Side-chain replacements in a nanobody against a mouse SET domain

The target is the SET domain of mouse inactive histone-lysine N-methyltransferase 2E, and the binder is a 123-residue nanobody.

Target sequence: PPVESHIQKNKKILKSAKDLPPDALIIEYRGKFMLREQFEANGYFFKRPYPFVLFYSKFHGLEMCVDARTFGNEARFIRRSCTPNAEVRHEIEEGTIHLYIYSIQSIPKGTEITIAFD

Starting nanobody: EVQLVESGGGLVQPGGSLRLSCAASGFDLEFYFISWVRQAPGKGLEWIGRIINDGTARYNPSLKSLVTISRDNSKNTLYLQMNSLRAEDTATYYCARASGGFSGLSVSDLDYWGQGTTVTVSS

Backbone model:
């Protein structure tokens, strides 16, 4: 795979497993999709920050989140940066939204993969 | 240079099975959505399915019971397993790569194509 998790200072992070070109498909961010309002109503709100939860608002003004705490994949270890080297893009596949992480620049092997703060 | 080479086509009897291969070179198939597409004689292109780098595949609903897409990253190769073949499955089968950043769910997303391999289903 293009990415692998590593332990650094007692936490997992994602690093590139290969040299990545720009616009390379890295990994799908898997988890339980819901509206942000639903997430907050279910009592998950009290635990901040929300590790393993990705908030996404670039689909027609909807405020959504993907909760990867119980059901998810290695994408959940991705950290945020003010100078990210990757970004999240969506696709609609048979009526279901999917979130994919793509590189936005060349990423040398062994470099941590990060996305912007939401 | 980017290349995709399909192989494994041939003559097969109705009800038979066939496995097609798509060998990629000049790029790492893990970085892109790769699709299988077919074209029956005298017909348009029909999207079969695509696979992403975690092994997840999506299929044309009309074909999903007949086909399985898989890959072998160590060989930079995709496979299309076809079962219970029928005369209407006679076609040239192509593999094709989506442009970087595109999902490969549409034929229009595909920027590099193989030359194709021909499958003939005939009794």
């Amino acid at each position: 795979p293009p990415v692998e998790s590593h332990i650094q200072k007692n936490k997992k992070i994602l690093k590139s497993a290969k040299d990545l070109p720009p616009d390379a498909l890295i990994i799908e961010y898997r988890g339980k999709f819901m509206l942000r309002e639903q997430f907050e109503a279910n009592g998950y709100f009290f635990k901040r920050p929300y590790p393993f939860v990705l908030f996404y608002s670039k689909f027609h003004g909807l405020e959504m989140c993907v909760d990867a705490r119980t059901f998810g994949n290695e994408a959940r270890f991705i950290r945020r940066s003010c100078t990210p080297n990757a970004e999240v893009r969506h696709e609609i596949e048979e009526g279901t939204i999917h979130l994919y992480i793509y590189s936005i620049q060349s990423i040398p092997k062994g470099t941590e993969i990060t996305i912007a703060f939401d | 240079e980017v290349q995709l080479v399909e192989s494994g086509g041939g003559l097969v009897q109705p009800g038979g099975s066939l496995r097609l291969s798509c060998a990629a070179s000049g790029f790492d198939l893990e970085f892109y959505f790769i699709s299988w597409v077919r074209q029956a004689p005298g017909k348009g292109l029909e999207w079969i399915g695509r696979i992403i780098n975690d092994g997840t595949a999506r299929y044309n609903p009309s074909l999903k019971s007949l086909v399985t897409i898989s890959r072998d990253n160590s060989k930079n190769t995709l496979y299309l397993q076809m079962n219970s073949l029928r005369a209407e499955d006679t076609a040239t089968y192509y593999c094709a790569r989506a442009s970087g950043g595109f999902s490969g769910l549409s034929v229009s997303d595909l920027d590099y194509w193989g030359q194709g391999t021909t499958v003939t289903v005939s009794s």

The site spans strands and loops of the target. Leu20, Pro21, Ala24, Leu25 and Tyr100 offer a largely nonpolar surface, while Lys18, Arg30, Glu28, Glu91, Glu93 and Glu94 supply charge. Numbering is sequential along each chain and follows no antibody scheme.

All structures and binding effects described here are computed, not measured. Each variant is built from and compared with the current lead, the best design so far, which at first is the starting nanobody. Replacements are always in the binder.

1. Phe33→Trp enlarges a CDR1 ring that rests against target Leu25 and Tyr100. Predicted binding by this variant trails that of the current lead. Tryptophan keeps both contacts and adds a hydrogen bond to target Tyr102, so the contacts alone do not explain the loss.

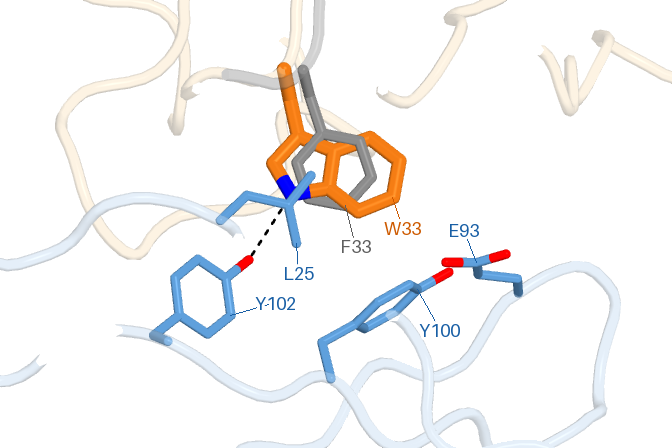
Phe33→Trp, with the old side chain in gray, the new one in orange, and target Leu25, Glu93, Tyr100 and Tyr102 in blue. Only one of the repeated predictions is pictured each time, with dashes for its possible hydrogen bonds; only those that persist from model to model count as bonds in the text.

2. Glu30→Tyr removes a CDR1 carboxylate that forms a salt bridge with target Lys18 and lies against target Pro1 and Pro2. Placed in the current lead, it shifts predicted binding sharply for the worse. The variant cannot be positioned reliably on the target. The lost charge pair is a plausible cause, as is the added bulk.

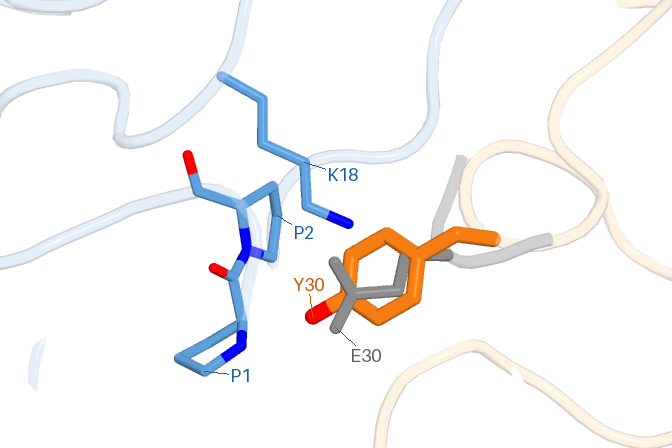
Glu30→Tyr beside target Pro1, Pro2 and Lys18.

3. Asn53→Tyr alters a CDR2 residue that touches target Pro2 and Leu25 and hydrogen-bonds to the target backbone at Leu25 and Ile26. The expected result is a large loss in affinity, and no dependable complex emerges. A small amide can approach a backbone closely, and a long, rigid phenol probably cannot reproduce that geometry.

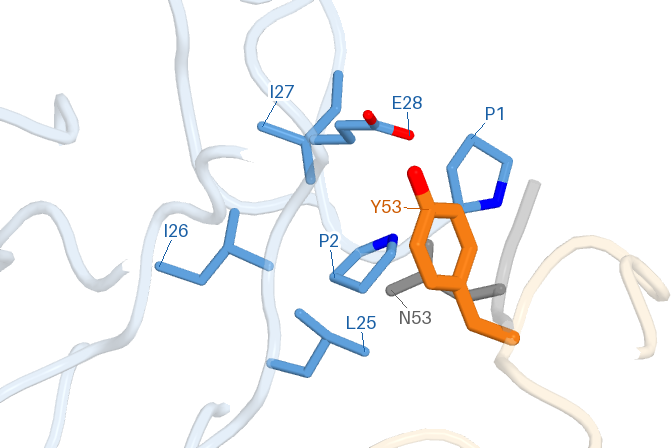
Asn53→Tyr near target Pro2, Leu25 and Ile26.

4. Asp28→Glu + Phe31→Leu + Arg58→Lys + Leu105→Thr involves all three CDRs. Binder Asp28 pairs with target Lys18, binder Phe31 nestles among target Pro2, Lys18, Leu20, Pro21 and Ala24, and binder Arg58 and Leu105 both meet target Glu93. Modelled binding after these replacements is reduced. The salt bridges to target Lys18 and Glu93 survive, but the new leucine misses Lys18, and the threonine leaves Glu93 and only grazes target Glu91. No single replacement can be blamed.

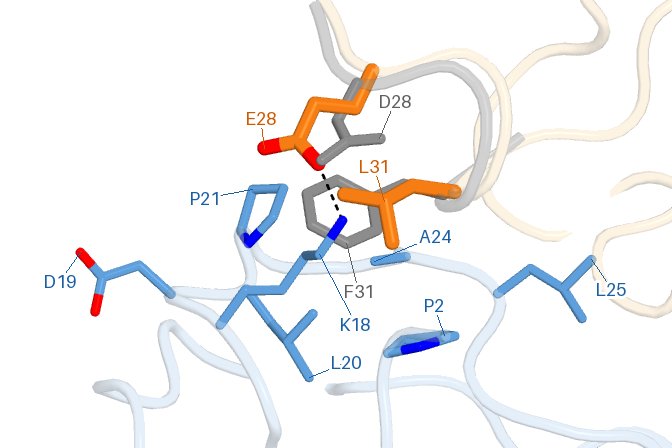
Phe31→Leu + Asp28→Glu with target Pro2, Lys18, Leu20, Pro21 and Ala24.

5. Phe31→Met puts a flexible chain into that same patch around target Leu20 and Pro21. The variant is predicted to bind less well than the current lead. Methionine loses contact with target Pro2, and binder Asn53 loses its hydrogen bond to target Leu25, although binder Arg58 gains packing against target Glu93. An unbranched chain may fill the patch less snugly.

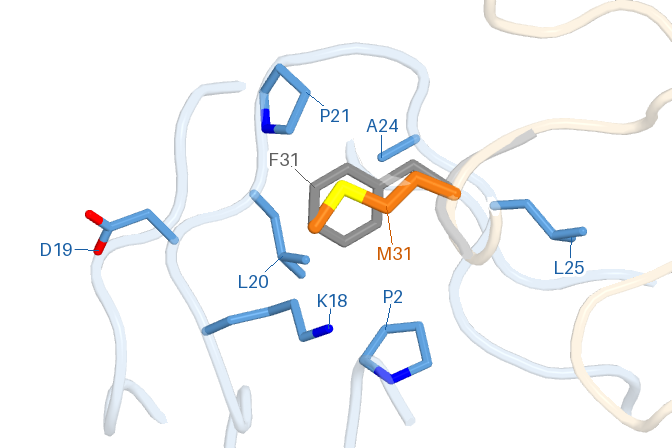
Phe31→Met among target Pro2, Lys18, Leu20, Pro21 and Ala24.

6. Phe33→Leu takes the ring away from target Leu25 and Tyr100 while keeping the position nonpolar. In the current lead, it causes a large unfavorable shift in computed binding, and the binder's placement becomes uncertain. Hydrophobicity alone seems insufficient. Since tryptophan also falls short, both size and shape probably matter.

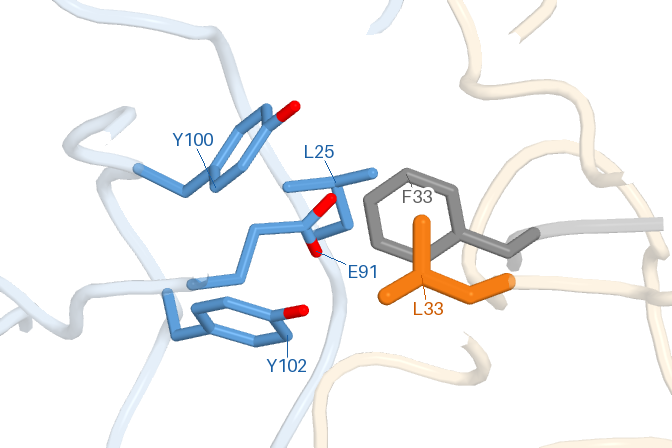
Phe33→Leu facing target Leu25, Glu91, Tyr100 and Tyr102.

7. Asp28→Ile + Glu30→Arg + Arg50→Tyr + Phe102→Tyr changes both acidic partners of target Lys18, a CDR2 partner of target Glu93, and a CDR3 ring that brushes target Tyr102. A large loss in affinity is predicted, with no trustworthy binding arrangement. Putting a positive charge where two acids met a lysine is a likely liability, though it is not tested alone.

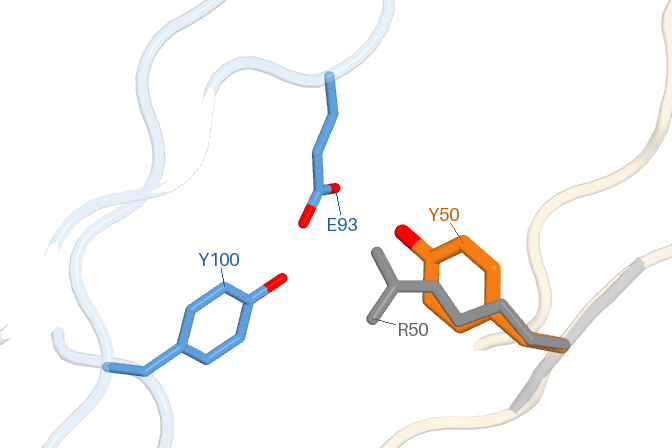
Arg50→Tyr near target Glu93 and Tyr100, with the variant laid onto the earlier design's pose.

8. Phe31→Tyr + Tyr32→Trp + Asn53→Pro + Gly100→Ala alters the ring beside target Leu20 and the amide bonded to the target backbone. Binder Tyr32 only skims target Pro21 and Leu25, as binder Gly100 does target Asp23. Predicted binding afterward is greatly reduced, and the complex is too uncertain to interpret. Proline cannot donate asparagine's hydrogen bonds, but any of the four changes could contribute.

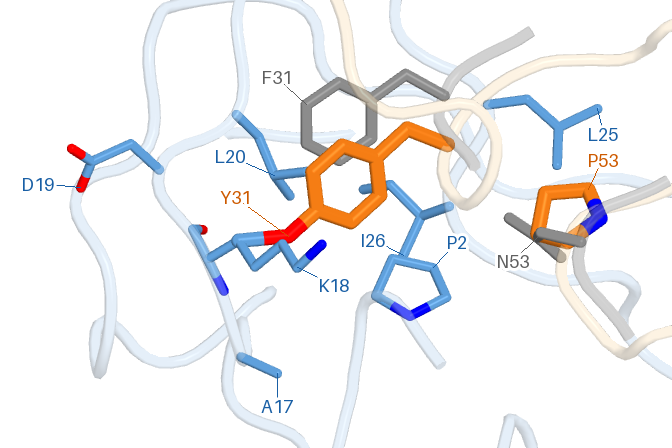
Phe31→Tyr + Asn53→Pro with target Pro2, Lys18, Leu20, Leu25 and Ile26.

9. Ile52→Val + Asp54→Trp + Arg58→Phe + Gly101→Lys replaces residues that engage target Leu25, Arg30, Glu93 and the backbone of Asp23, respectively. Computed binding falls far behind that of the current lead, and no convincing orientation is found. Exchanging two salt-bridging residues for bulky rings may be responsible, although the effects cannot be separated.

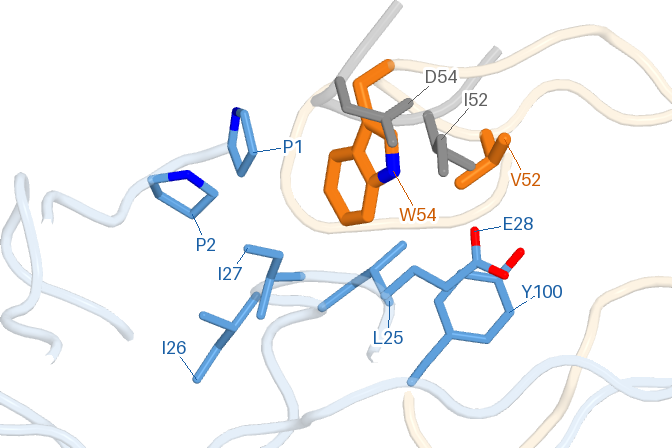
Asp54→Trp + Ile52→Val near target Leu25, Ile26, Glu28 and Tyr100.

10. Phe31→Met + Ile52→Leu + Asp54→Thr + Leu105→Lys changes the contacts with the target's Leu20 patch, Leu25, Arg30 and Glu93, respectively. Together they shift predicted binding steeply downward, leaving no reliable structure to inspect. The methionine is already unfavorable alone, and removing the charge opposite target Arg30 may add to the cost.

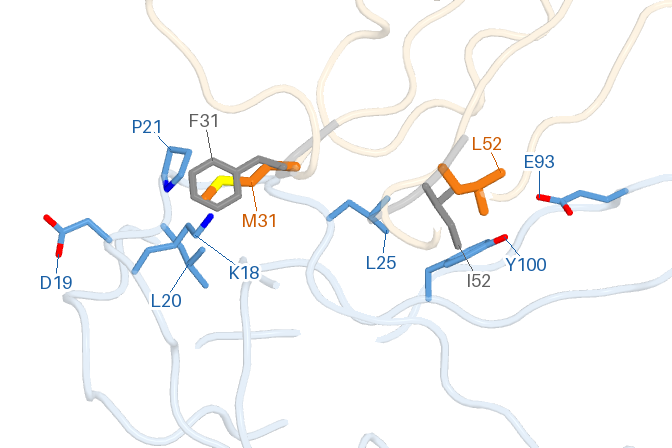
Phe31→Met + Ile52→Leu with target Leu20, Pro21, Leu25 and Tyr100.

11. Arg50→His shortens a CDR2 residue that forms a salt bridge with target Glu93. The prediction is a gain in affinity, and this variant becomes the current lead. Histidine hydrogen-bonds to Glu93, while binder Leu105 loses contact with it. Binder Arg58 now lies against that glutamate and gains a salt bridge to target Glu28, despite nearing the like charge of target Arg30. The smaller residue may give Arg58 room to settle.

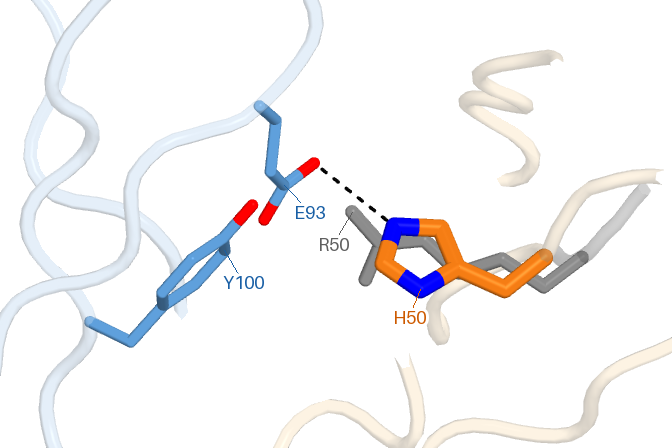
Arg50→His beside target Glu93 and Tyr100.

12. Arg58→Lys keeps the charge of a residue that now bridges target Glu28 and Glu93, touches target Glu94, and hydrogen-bonds to target His98 and Tyr100. Modelled binding after this replacement is much weaker, with no well-defined complex. Lysine's single amine probably cannot serve as many partners as arginine's broad, flat guanidinium group.

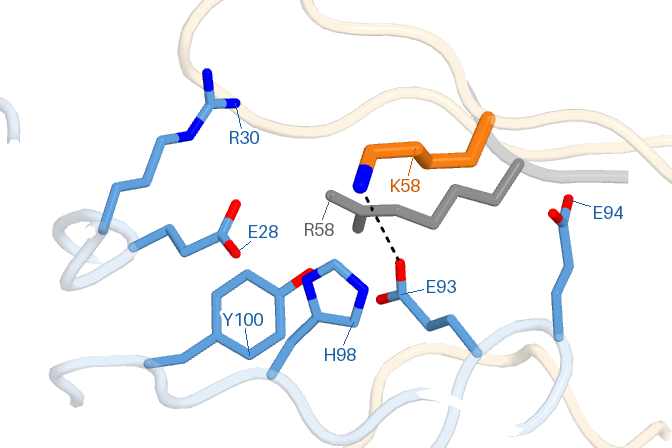
Arg58→Lys among target Glu28, Glu93, Glu94, His98 and Tyr100.

13. Ile52→Phe enlarges a CDR2 side chain seated against target Leu25 and Tyr100. Predicted binding lags far behind that of the current lead. The ring keeps both partners and also reaches target Ile27 and Glu28, so the contacts offer no clear explanation. Crowding, or shielding of that glutamate from water, is possible.

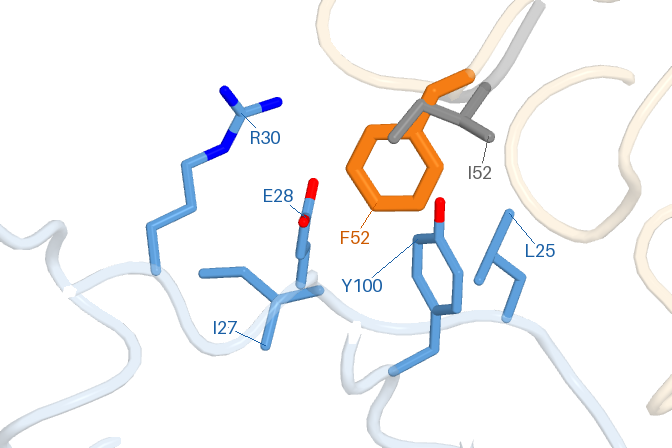
Ile52→Phe with target Leu25, Ile27, Glu28 and Tyr100.

14. Phe31→Leu, now on its own, replaces the ring touching target Pro2, Lys18, Leu20, Pro21 and Ala24. It shifts predicted binding favorably and joins His50 in the current lead. Leucine keeps all those partners except Lys18, and retains the backbone hydrogen bond to target Leu25. Binder Lys64, in the framework, gains contact with target Glu94, while binder Glu30 leaves target Pro2 and binder Asn53 loses its bond to Leu25. A compact, branched chain may suit this patch, and unlike methionine it still reaches Pro2. The loss in variant 4 therefore probably reflects the accompanying replacements or the earlier background.

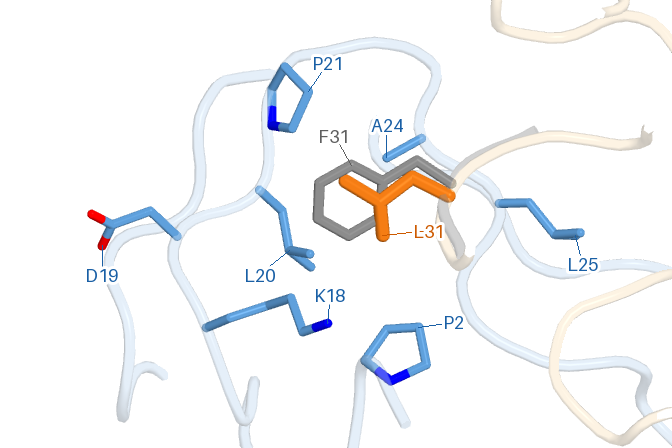
Phe31→Leu among target Pro2, Leu20, Pro21, Ala24 and Leu25.

15. Phe33→Thr sets a small polar residue in place of the ring covering target Leu25 and Tyr100. The expected effect is a large drop in affinity, and no credible binding mode remains. As with leucine at this position, the loss of a broad aromatic face is the likely reason.

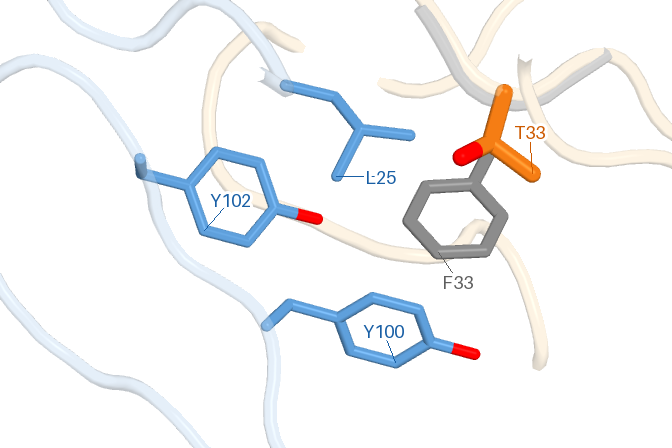
Phe33→Thr facing target Leu25, Tyr100 and Tyr102.

16. Glu30→Asp + Arg58→Tyr + Phe102→His + Ser108→Glu changes the acid touching target Pro1 and Lys18, the arginine between target Glu28 and Glu93, the ring brushing target Tyr102, and a CDR3 serine with no lasting target contact. Predicted binding is improved, and all four replacements are carried forward. Binder Asp30 keeps the salt bridge and touches target Pro2. Binder Tyr58 hydrogen-bonds to target Glu28 and His98 and lies against target Glu93, Glu94 and His98. The new histidine remains marginal, and the new glutamate finds no steady partner. Tyrosine may preserve the flat, polar surface that lysine lacks while avoiding repulsion from target Arg30, but no variant isolates its contribution.

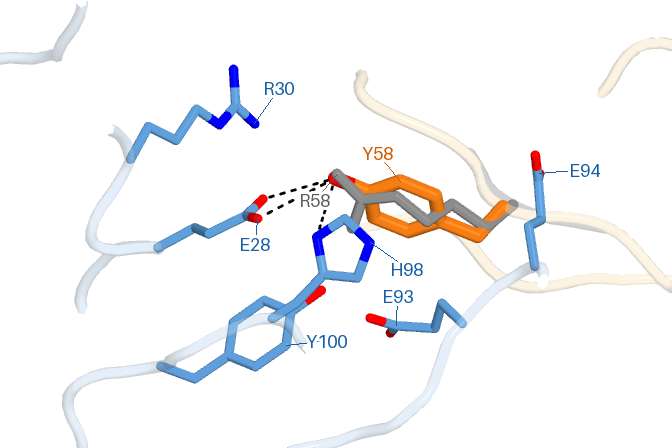
Arg58→Tyr among target Glu28, Arg30, Glu93, Glu94 and His98.

The best design overall is variant 16, which carries Glu30→Asp + Phe31→Leu + Arg50→His + Arg58→Tyr + Phe102→His + Ser108→Glu. Its interface is modelled with confidence, and its predicted binding is far better than that of the starting nanobody.

Final nanobody: EVQLVESGGGLVQPGGSLRLSCAASGFDLDLYFISWVRQAPGKGLEWIGHIINDGTAYYNPSLKSLVTISRDNSKNTLYLQMNSLRAEDTATYYCARASGGHSGLSVEDLDYWGQGTTVTVSS

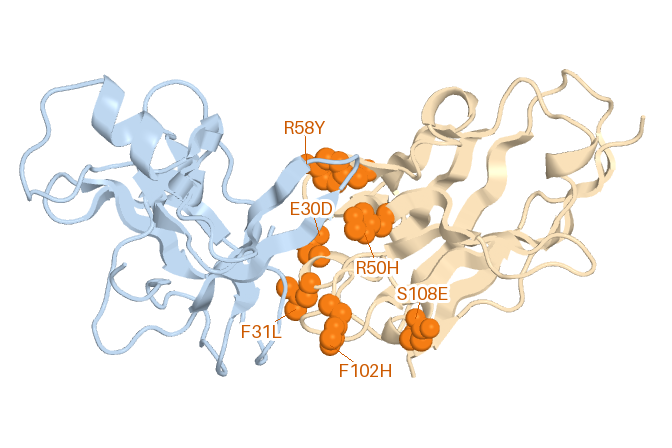
The final complex, with the target in pale blue, the binder in pale orange, and side chains that differ from the start as orange spheres.

For the nonpolar part of this site, the predictions favor closely matched shapes: binder Leu31 against target Pro2, Leu20, Pro21 and Ala24, and binder Phe33 and Ile52 against target Leu25 and Tyr100. The favored design places acids at binder positions 28 and 30 opposite target Lys18, and another at 54 opposite target Arg30. Binder Asn53 and Gly101 bond to the target backbone, and binder Ser103 to target Glu91. Near target Glu93, the predictions favor hydrogen-bonding rings over the original arginines: histidine at binder position 50 and, less certainly, tyrosine at 58.

They argue against bulky rings at binder positions 30, 52 and 53, methionine at 31, lysine at 58, and either shrinking or enlarging Phe33. On this surface, neither extra contacts nor a conserved charge ensures better predicted binding.